User: How can a binder cover a greasy surface that is ringed with charges? That is the problem on this DUF6682 family protein from Gammaproteobacteria, and the starting design is a 67-residue minibinder.

Target: MKVTAIIQRVRNLLQDNTAVPRWSNNDLLDAYNEALLAVVQNRPDVNSQLLAFTCQAQAVQSLPPGTYRLLDIVDNPSTGRTVIATTRSSLDSLLPNWTTATGESVEQYVYDQKSPSVFYVYPVPPADHQLNLLVSHAPARIAITNFDTDIQLFSLDELWLNPVINYMLFRAFSMDMETEANMQQAQSYLAMFANNLGLKWNVDQMFRQMLQGSIGEN

Starting binder: MLDEPFTEREKKALKGFLKFFESLLEYFENYADDDDDDDDDDFFEEFLQFFENSWMDDFLRRRRRRR

The predicted pose of the binder on its target:
């Protein structure tokens, strides 16, 4: 589906097909680019790929530039041995010299999302050892010069189109929360977005106190 | 006070955002207290930062009446 068609679909849902629209094409394109980031930030797996990775002969390994996050280390292609996620505290406690212990293939890894560009492996592999990684990439931000002729396509699997549209609607109404009705629309589309992604956000609870203050005099 | 007074529309938009965002912050505080799973807290906190920054950037851009 073209991005311009997504923008038009959102404009139709906003009932904004007037001579002087409330949201410009660039406003809705910005909402689209933000929606892609919001989807991938909350579900990094939707923009993932397998990566053939070459290790250094050390415990710490660096992800290539442009990688958003490491999702998994699948296996060692040379041996077929699977790799399991673990914690640094577990390795420190059970294997006190683990950062220098060498082996034929990687058995375990440590990855901390607060340090997203590096991961640790155990045992230390030989130089040039291969791993199959599953990595996530940030979605490409797009620019459109001519909204009538542009042919750029939606960059995620079309299964994620609805959460992108719902987030775009959430953002559009969030810019226009002048009335209680628009605020409730923003809440509703945020709830749909979270539900579409399977997030554990309780959006009804988020706004319960605000509704109680409006209705019940607190 | 003197250099860029907000229009009535801008005041309403900002007031609506602040009310909405305060509800999200209150939920985050309660969610963090209720759960030991730091991964869920990190994702929602990261979302809050993302949303606040992007909303404010849009508000300021629209205020400049980008030409």
């Amino acid at each position: 589906m073209k991005v311009t068609a997504i923008i038009q679909r959102v404009r139709n849902l906003l009932q904004d097909n007037t001579a002087v629209p409330r949201w410009s094409n660039n406003d809705l394109l910005d909402a689209y680019n933000e929606a892609l980031l919001a989807v991938v930030q909350n579900r990094p797996d939707v923009n993932s790929q397998l990566l053939a990775f070459t290790c250094q002969a050390q415990a710490v390994q660096s992800l290539p530039p442009g990688t958003y996050r490491l999702l998994d280390i699948v296996d060692n292609p040379s041996t077929g041995r699977t790799v399991i996620a673990t914690t640094r505290s577990s390795l420190d406690s059970l294997l006190p010299n683990w950062t220098t212990a060498t082996g034929e293939s990687v058995e375990q890894y440590v990855y901390d999302q607060k340090s997203p560009s590096v991961f640790y492996v155990y045992p230390v592999p030989p130089a040039d050892h291969q791993l199959n990684l599953l990595v996530s990439h940030a979605p490409a931000r797009i620019a459109i010069t001519n909204f009538d002729t542009d042919i750029q396509l939606f960059s995620l699997d079309e299964l994620w189109l609805n959460p992108v549209i719902n987030y775009m609607l959430f953002r559009a109404f969030s810019m226009d929360m002048e009335t209680e009705a628009n605020m409730q629309q923003a809440q509703s589309y945020l709830a749909m977005f979270a539900n579409n992604l399977g997030l554990k956000w309780n959006v009804d609870q988020m706004f319960r106190q605000m509704l109680q203050g409006s209705i019940g005099e607190n | 006070m003197l250099d860029e007074p907000f229009t009535e529309r801008e005041k309403k938009a900002l007031k609506g955002f602040l009310k909405f965002f305060e509800s999200l912050l209150e939920y985050f505080e309660n969610y963090a207290d209720d759960d030991d799973d730091d991964d869920d807290d990190d994702f929602f906190e990261e979302f809050l930062q993302f949303f606040e920054n992007s909303w404010m950037d849009d508000f300021l851009r629209r205020r400049r009446r980008r030409r």

Reply: It must fit against aromatic and methionine side chains while accommodating their charged neighbours, here using two helices. Every structure and outcome that follows is computed, and none is measured. Each step makes substitutions in the binder's parent sequence, the best design so far.

User: Would glutamine in place of Lys19, isoleucine in place of Phe43 and tyrosine in place of Arg61 strengthen the grip?

Reply: No, the predicted grip weakens, so the parent sequence stays. Lys19 on the binder's first helix and Arg61 on its second form salt bridges with target Glu180 and Asp30, which neutral replacements cannot keep. Position 43 trades target Gln113 for Asn42. The lost charge pairs may explain the decline.

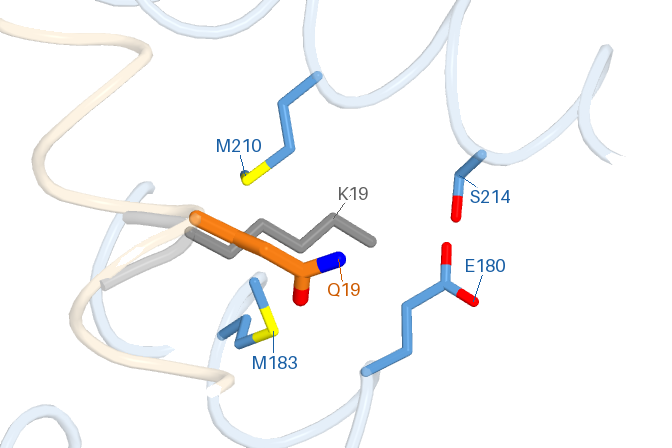
Glutamine (orange) in place of Lys19 (gray), with target Glu180, Met183 and Met210 (blue). Throughout, dashed lines are the polar contacts of just the one model drawn; the discussion ignores those that don't recur across predictions.

User: What follows from tyrosine in place of Phe51 and arginine in place of Trp55?

Reply: Decline, predicted to be large, with no reliable binding position. Both original rings, on the second helix, lie against target Arg171 and Ser174. A buried hydroxyl or a positive charge beside that arginine could be costly.

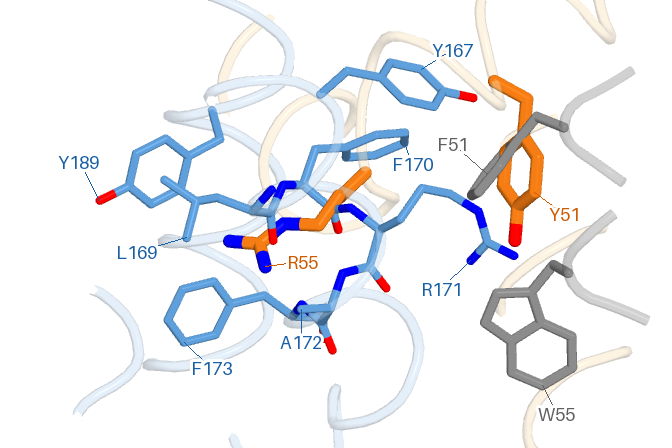
Tyrosine in place of Phe51 and arginine in place of Trp55, overlaid on the parent's pose, with target Phe170 and Arg171.

User: Is the target held more firmly with asparagine in place of Ala13 and alanine in place of Phe51?

Reply: No, far less firmly in the prediction, and the binder's placement is uncertain. Binder Ala13 only grazes target Met175, whereas Phe51 covers target Phe170, Arg171 and Ser174, making the missing ring the likelier cause.

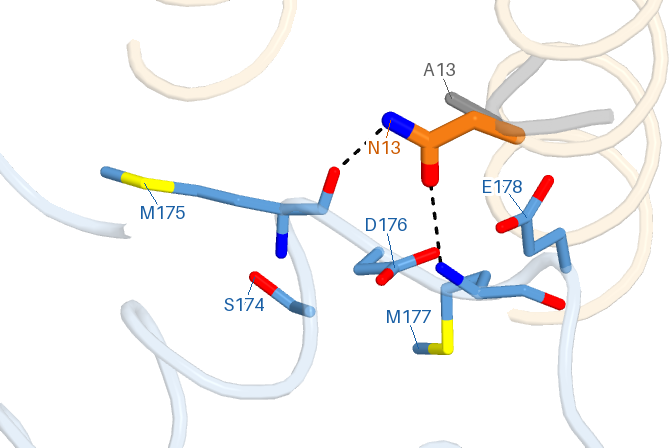
Asparagine in place of Ala13, with target Met175, Asp176 and Met177.

User: Would tryptophan in place of Phe50 and glutamate in place of Trp55 strengthen binding?

Reply: No, predicted binding weakens greatly, and no dependable complex emerges. Binder Phe50 fits against target Glu34, Leu37, Ala38 and Gln41, where a larger ring may crowd. Glutamate also cannot reproduce tryptophan's broad cover of target Ser174 and Met175.

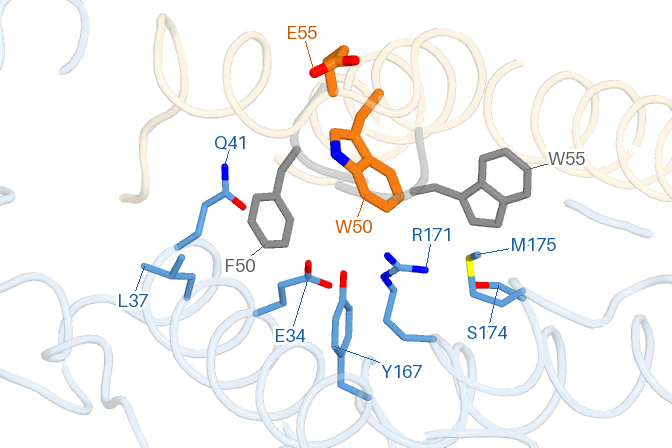
Tryptophan in place of Phe50 and glutamate in place of Trp55, overlaid on the parent's pose, with target Leu37 and Met175.

User: Give a verdict on tryptophan in place of Gly16, tyrosine in place of Trp55 and phenylalanine in place of Arg62.

Reply: Decline, a steep one as modelled, with no trustworthy arrangement. Binder Gly16 lies near target Met177 and Met183, perhaps leaving little room for tryptophan. The step also shrinks the ring at 55 and removes the charge that pairs with target Asp27.

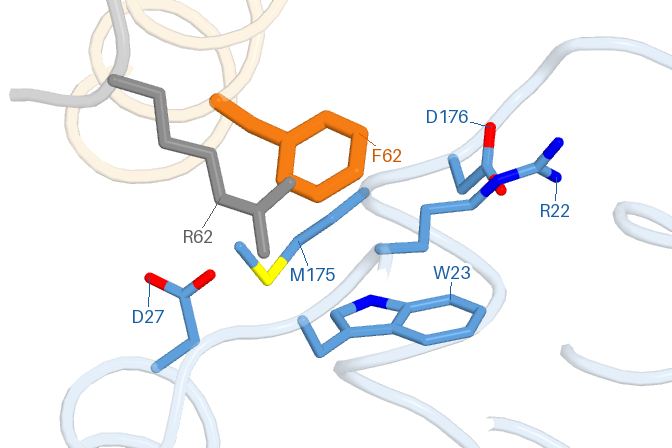
Phenylalanine in place of Arg62, with target Asp27 and Met175.

User: Do valine in place of Leu24, glutamate in place of Asp42 and asparagine in place of Phe47 give a firmer hold?

Reply: No, the expected hold is much looser, and the docking is unresolved. Binder Leu24 touches target Phe207, while Asp42 hardly reaches target Lys114. Binder Phe47 nestles among target Tyr167, Phe170, Leu190 and Trp201, surroundings that probably suit a small amide poorly.

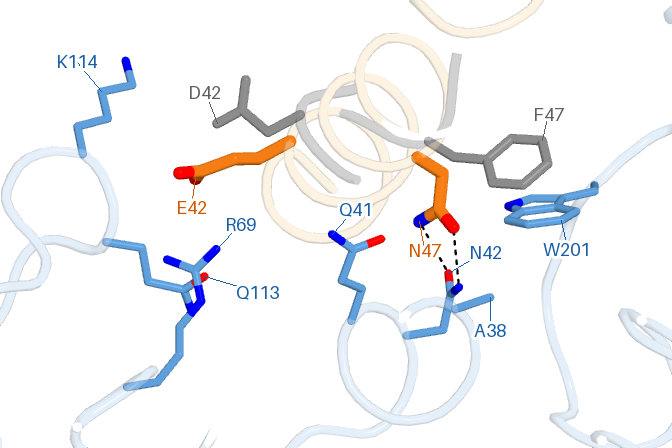
Asparagine in place of Phe47 and glutamate in place of Asp42, with target Trp201 and Lys114.

User: Would glutamate in place of Lys19 and tryptophan in place of Tyr31 tighten the grip?

Reply: No, the computed grip weakens. Binder Trp31 gains contact with target Trp201, but position 19 loses its salt bridge to target Glu180, and binder Glu46 lets go of target Gln41. These losses seem to outweigh the gain.

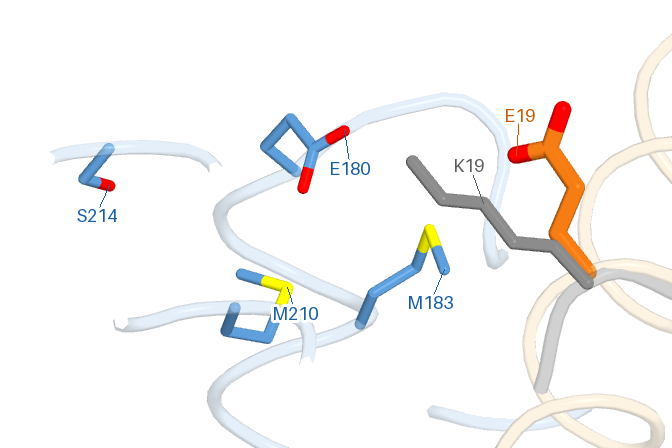
Glutamate in place of Lys19, with target Glu180 and Met183.

User: What verdict describes alanine in place of Lys12, threonine in place of Phe20 and leucine in place of Phe47?

Reply: Decline, predicted to be severe, without a credible bound structure. Binder Phe20 anchors the first helix among target Phe170, Met177, Ala186 and Phe207, a space threonine probably cannot fill. Shrinking Phe47 and removing Lys12's reach to target Glu178 may contribute too.

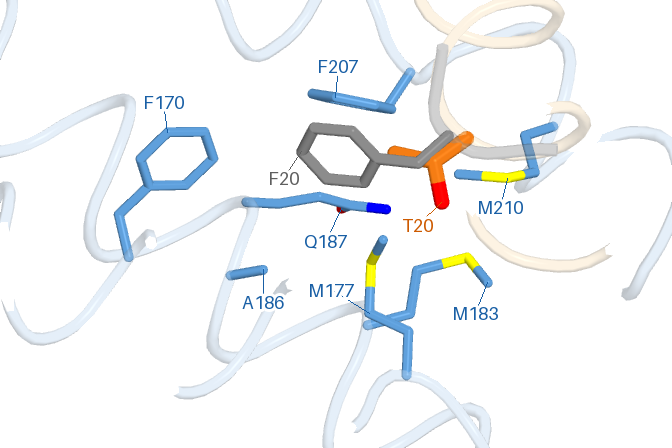
Threonine in place of Phe20, overlaid on the parent's pose, with target Phe170, Met177 and Phe207.

User: Is binding firmer with isoleucine in place of Phe43, methionine in place of Phe44 and arginine in place of Ser54?

Reply: No, it is modelled as less firm. Binder Ile43 again shifts to target Asn42, and Met44 keeps target Trp201 but loses Met206. Binder Arg54 still touches target Glu34 but approaches target Arg141, which may repel it.

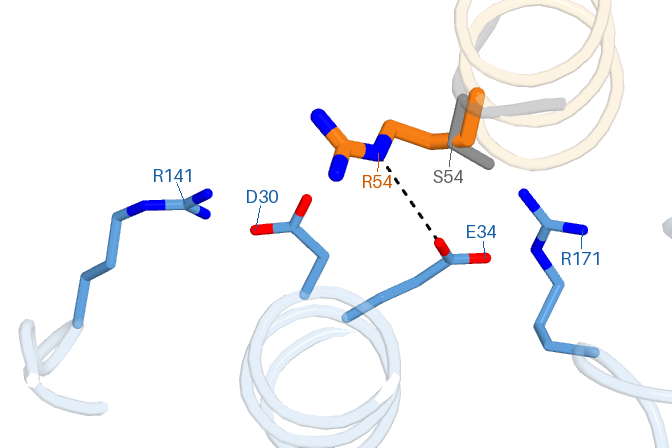
Arginine in place of Ser54, with target Glu34 and Arg141.

User: Would arginine in place of Glu46 and methionine in place of Asp58 strengthen binding?

Reply: No, predicted binding is far weaker and its geometry unclear, so the starting design remains the parent sequence. These second-helix acids pair with target Arg69 and Arg171 respectively. Both negative charges disappear, and binder Arg46 would presumably face a like charge.

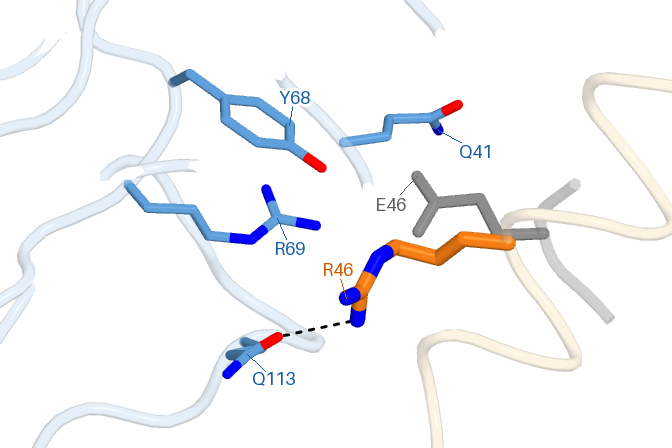
Arginine in place of Glu46, with target Gln41 and Arg69.

User: Sum up asparagine in place of Ala13 and tyrosine in place of Phe43.

Reply: Improvement, as predicted, and both enter the parent sequence. Where alanine only brushes the target, Asn13 hydrogen-bonds to the backbone of target Met175 and Met177. The ring at 43 moves from target Gln113 to Pro44, and binder Arg62 gains a backbone hydrogen bond to target Met175. Securing this region plausibly helps, although neither substitution is tested alone.

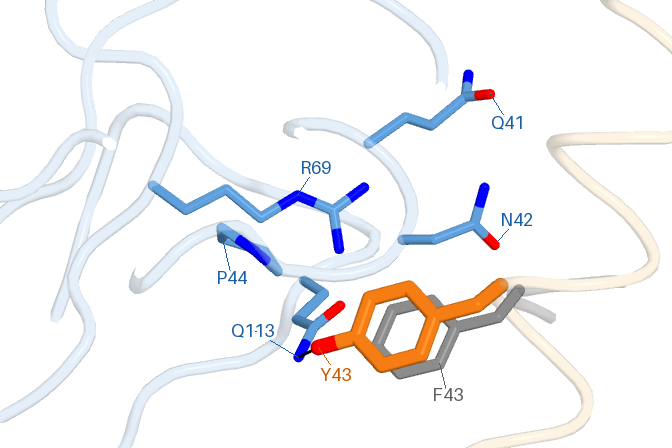
Tyrosine in place of Phe43, with target Pro44 and Gln113.

User: Do leucine in place of Phe50, alanine in place of Phe51 and alanine in place of Asp58 hold the target more firmly than this new parent sequence?

Reply: No, far less firmly by prediction. Position 50 exchanges target Glu34, Leu37 and Ala38 for Gln41 alone, and position 51 loses target Phe170, Arg171 and Ser174. Position 58 makes little contact before or after, so the missing rings probably matter most.

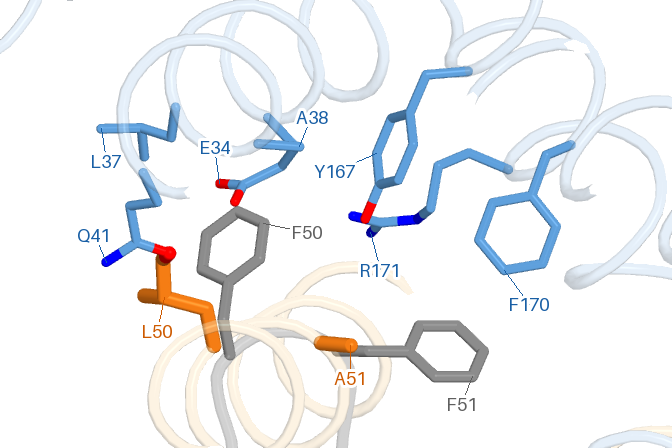
Leucine in place of Phe50 and alanine in place of Phe51, with target Leu37, Phe170 and Arg171.

User: Would proline in place of Leu24, isoleucine in place of Arg61 and tyrosine in place of Arg62 improve the grip?

Reply: No, the expected grip is much weaker, with no convincing placement. Proline may disrupt the first helix where it meets target Phe207. The step also removes the arginines that bond to target Asp30 and the backbone of Met175.

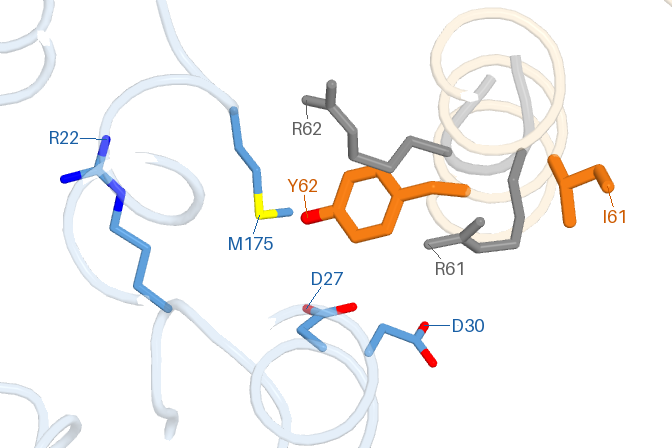
Isoleucine in place of Arg61 and tyrosine in place of Arg62, overlaid on the parent's pose, with target Asp30 and Met175.

User: What is your a verdict on leucine in place of Asp37, glutamine in place of Asp40 and isoleucine in place of Asp42?

Reply: Improvement in computed binding, and all three are carried forward. On the second helix, Ile42 rests against target Gln113, where aspartate has no steady partner, and Gln40 touches target Lys200 without the former salt bridge. Leu37, in the binder's loop, only skims target Lys114. Added packing or less charge crowding in this acidic stretch may help, even though binder Phe47 loses target Phe170 and Leu190.

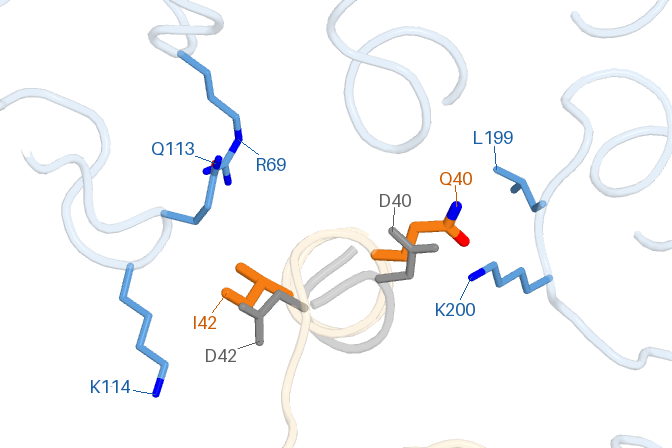
Glutamine in place of Asp40 and isoleucine in place of Asp42, with target Gln113 and Lys200.

User: Is the target bound more firmly with leucine in place of Tyr27, glutamate in place of Gln40 and glutamate in place of Arg65?

Reply: No, about as firmly in the prediction, so the parent sequence stands. Binder Leu27 keeps touching target Asn202 and Met206 but lacks tyrosine's hydrogen bond. Binder Glu40 gains one to the backbone of target Lys200, while position 65 loses its salt bridge to target Asp27. Gains and losses appear to cancel.

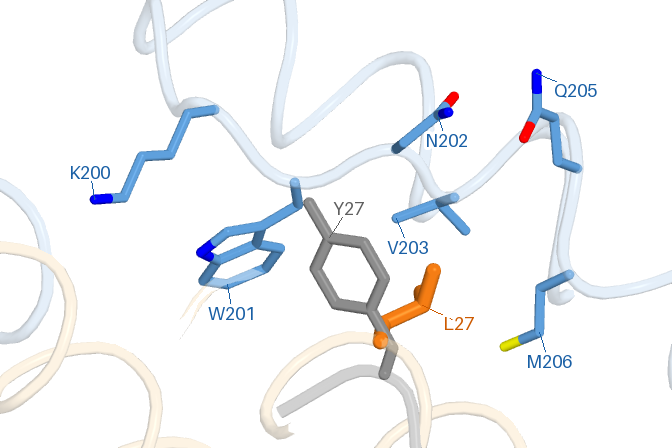
Leucine in place of Tyr27, with target Asn202, Val203 and Met206.

User: Which design is best overall?

Reply: The one carrying Asn13, Leu37, Gln40, Ile42 and Tyr43. It is predicted to bind far better than the start, with a confidently modelled interface.

Final binder: MLDEPFTEREKKNLKGFLKFFESLLEYFENYADDDDLDDQDIYFEEFLQFFENSWMDDFLRRRRRRR

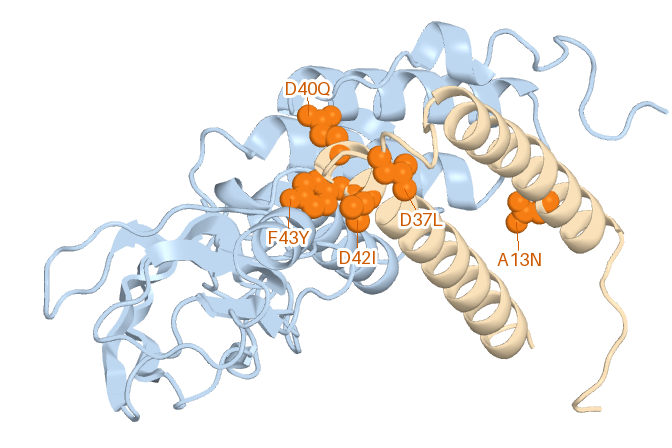
The whole final complex, with the target pale blue, the binder pale orange and side chains that differ from the start as orange spheres.

User: What does this target want from a binder?

Reply: The predictions favor an aromatic core of binder Phe20, Phe47, Phe50, Phe51 and Trp55 against the target's helices, supported by Leu24 and Phe44. Around it, they favor an amide at 13 that reaches the target's backbone, tyrosine at 43 and uncharged residues at 37 and 42. They also favor matched charges, with binder Glu46 facing target Arg69 and binder Arg61 facing target Asp30.

They disfavor shrinking the core rings or making them more polar, adding bulk at 16 or 50, putting proline in the first helix, and reversing the charge at 19 or 46. Because every step combines substitutions, each preference for a single position remains an inference.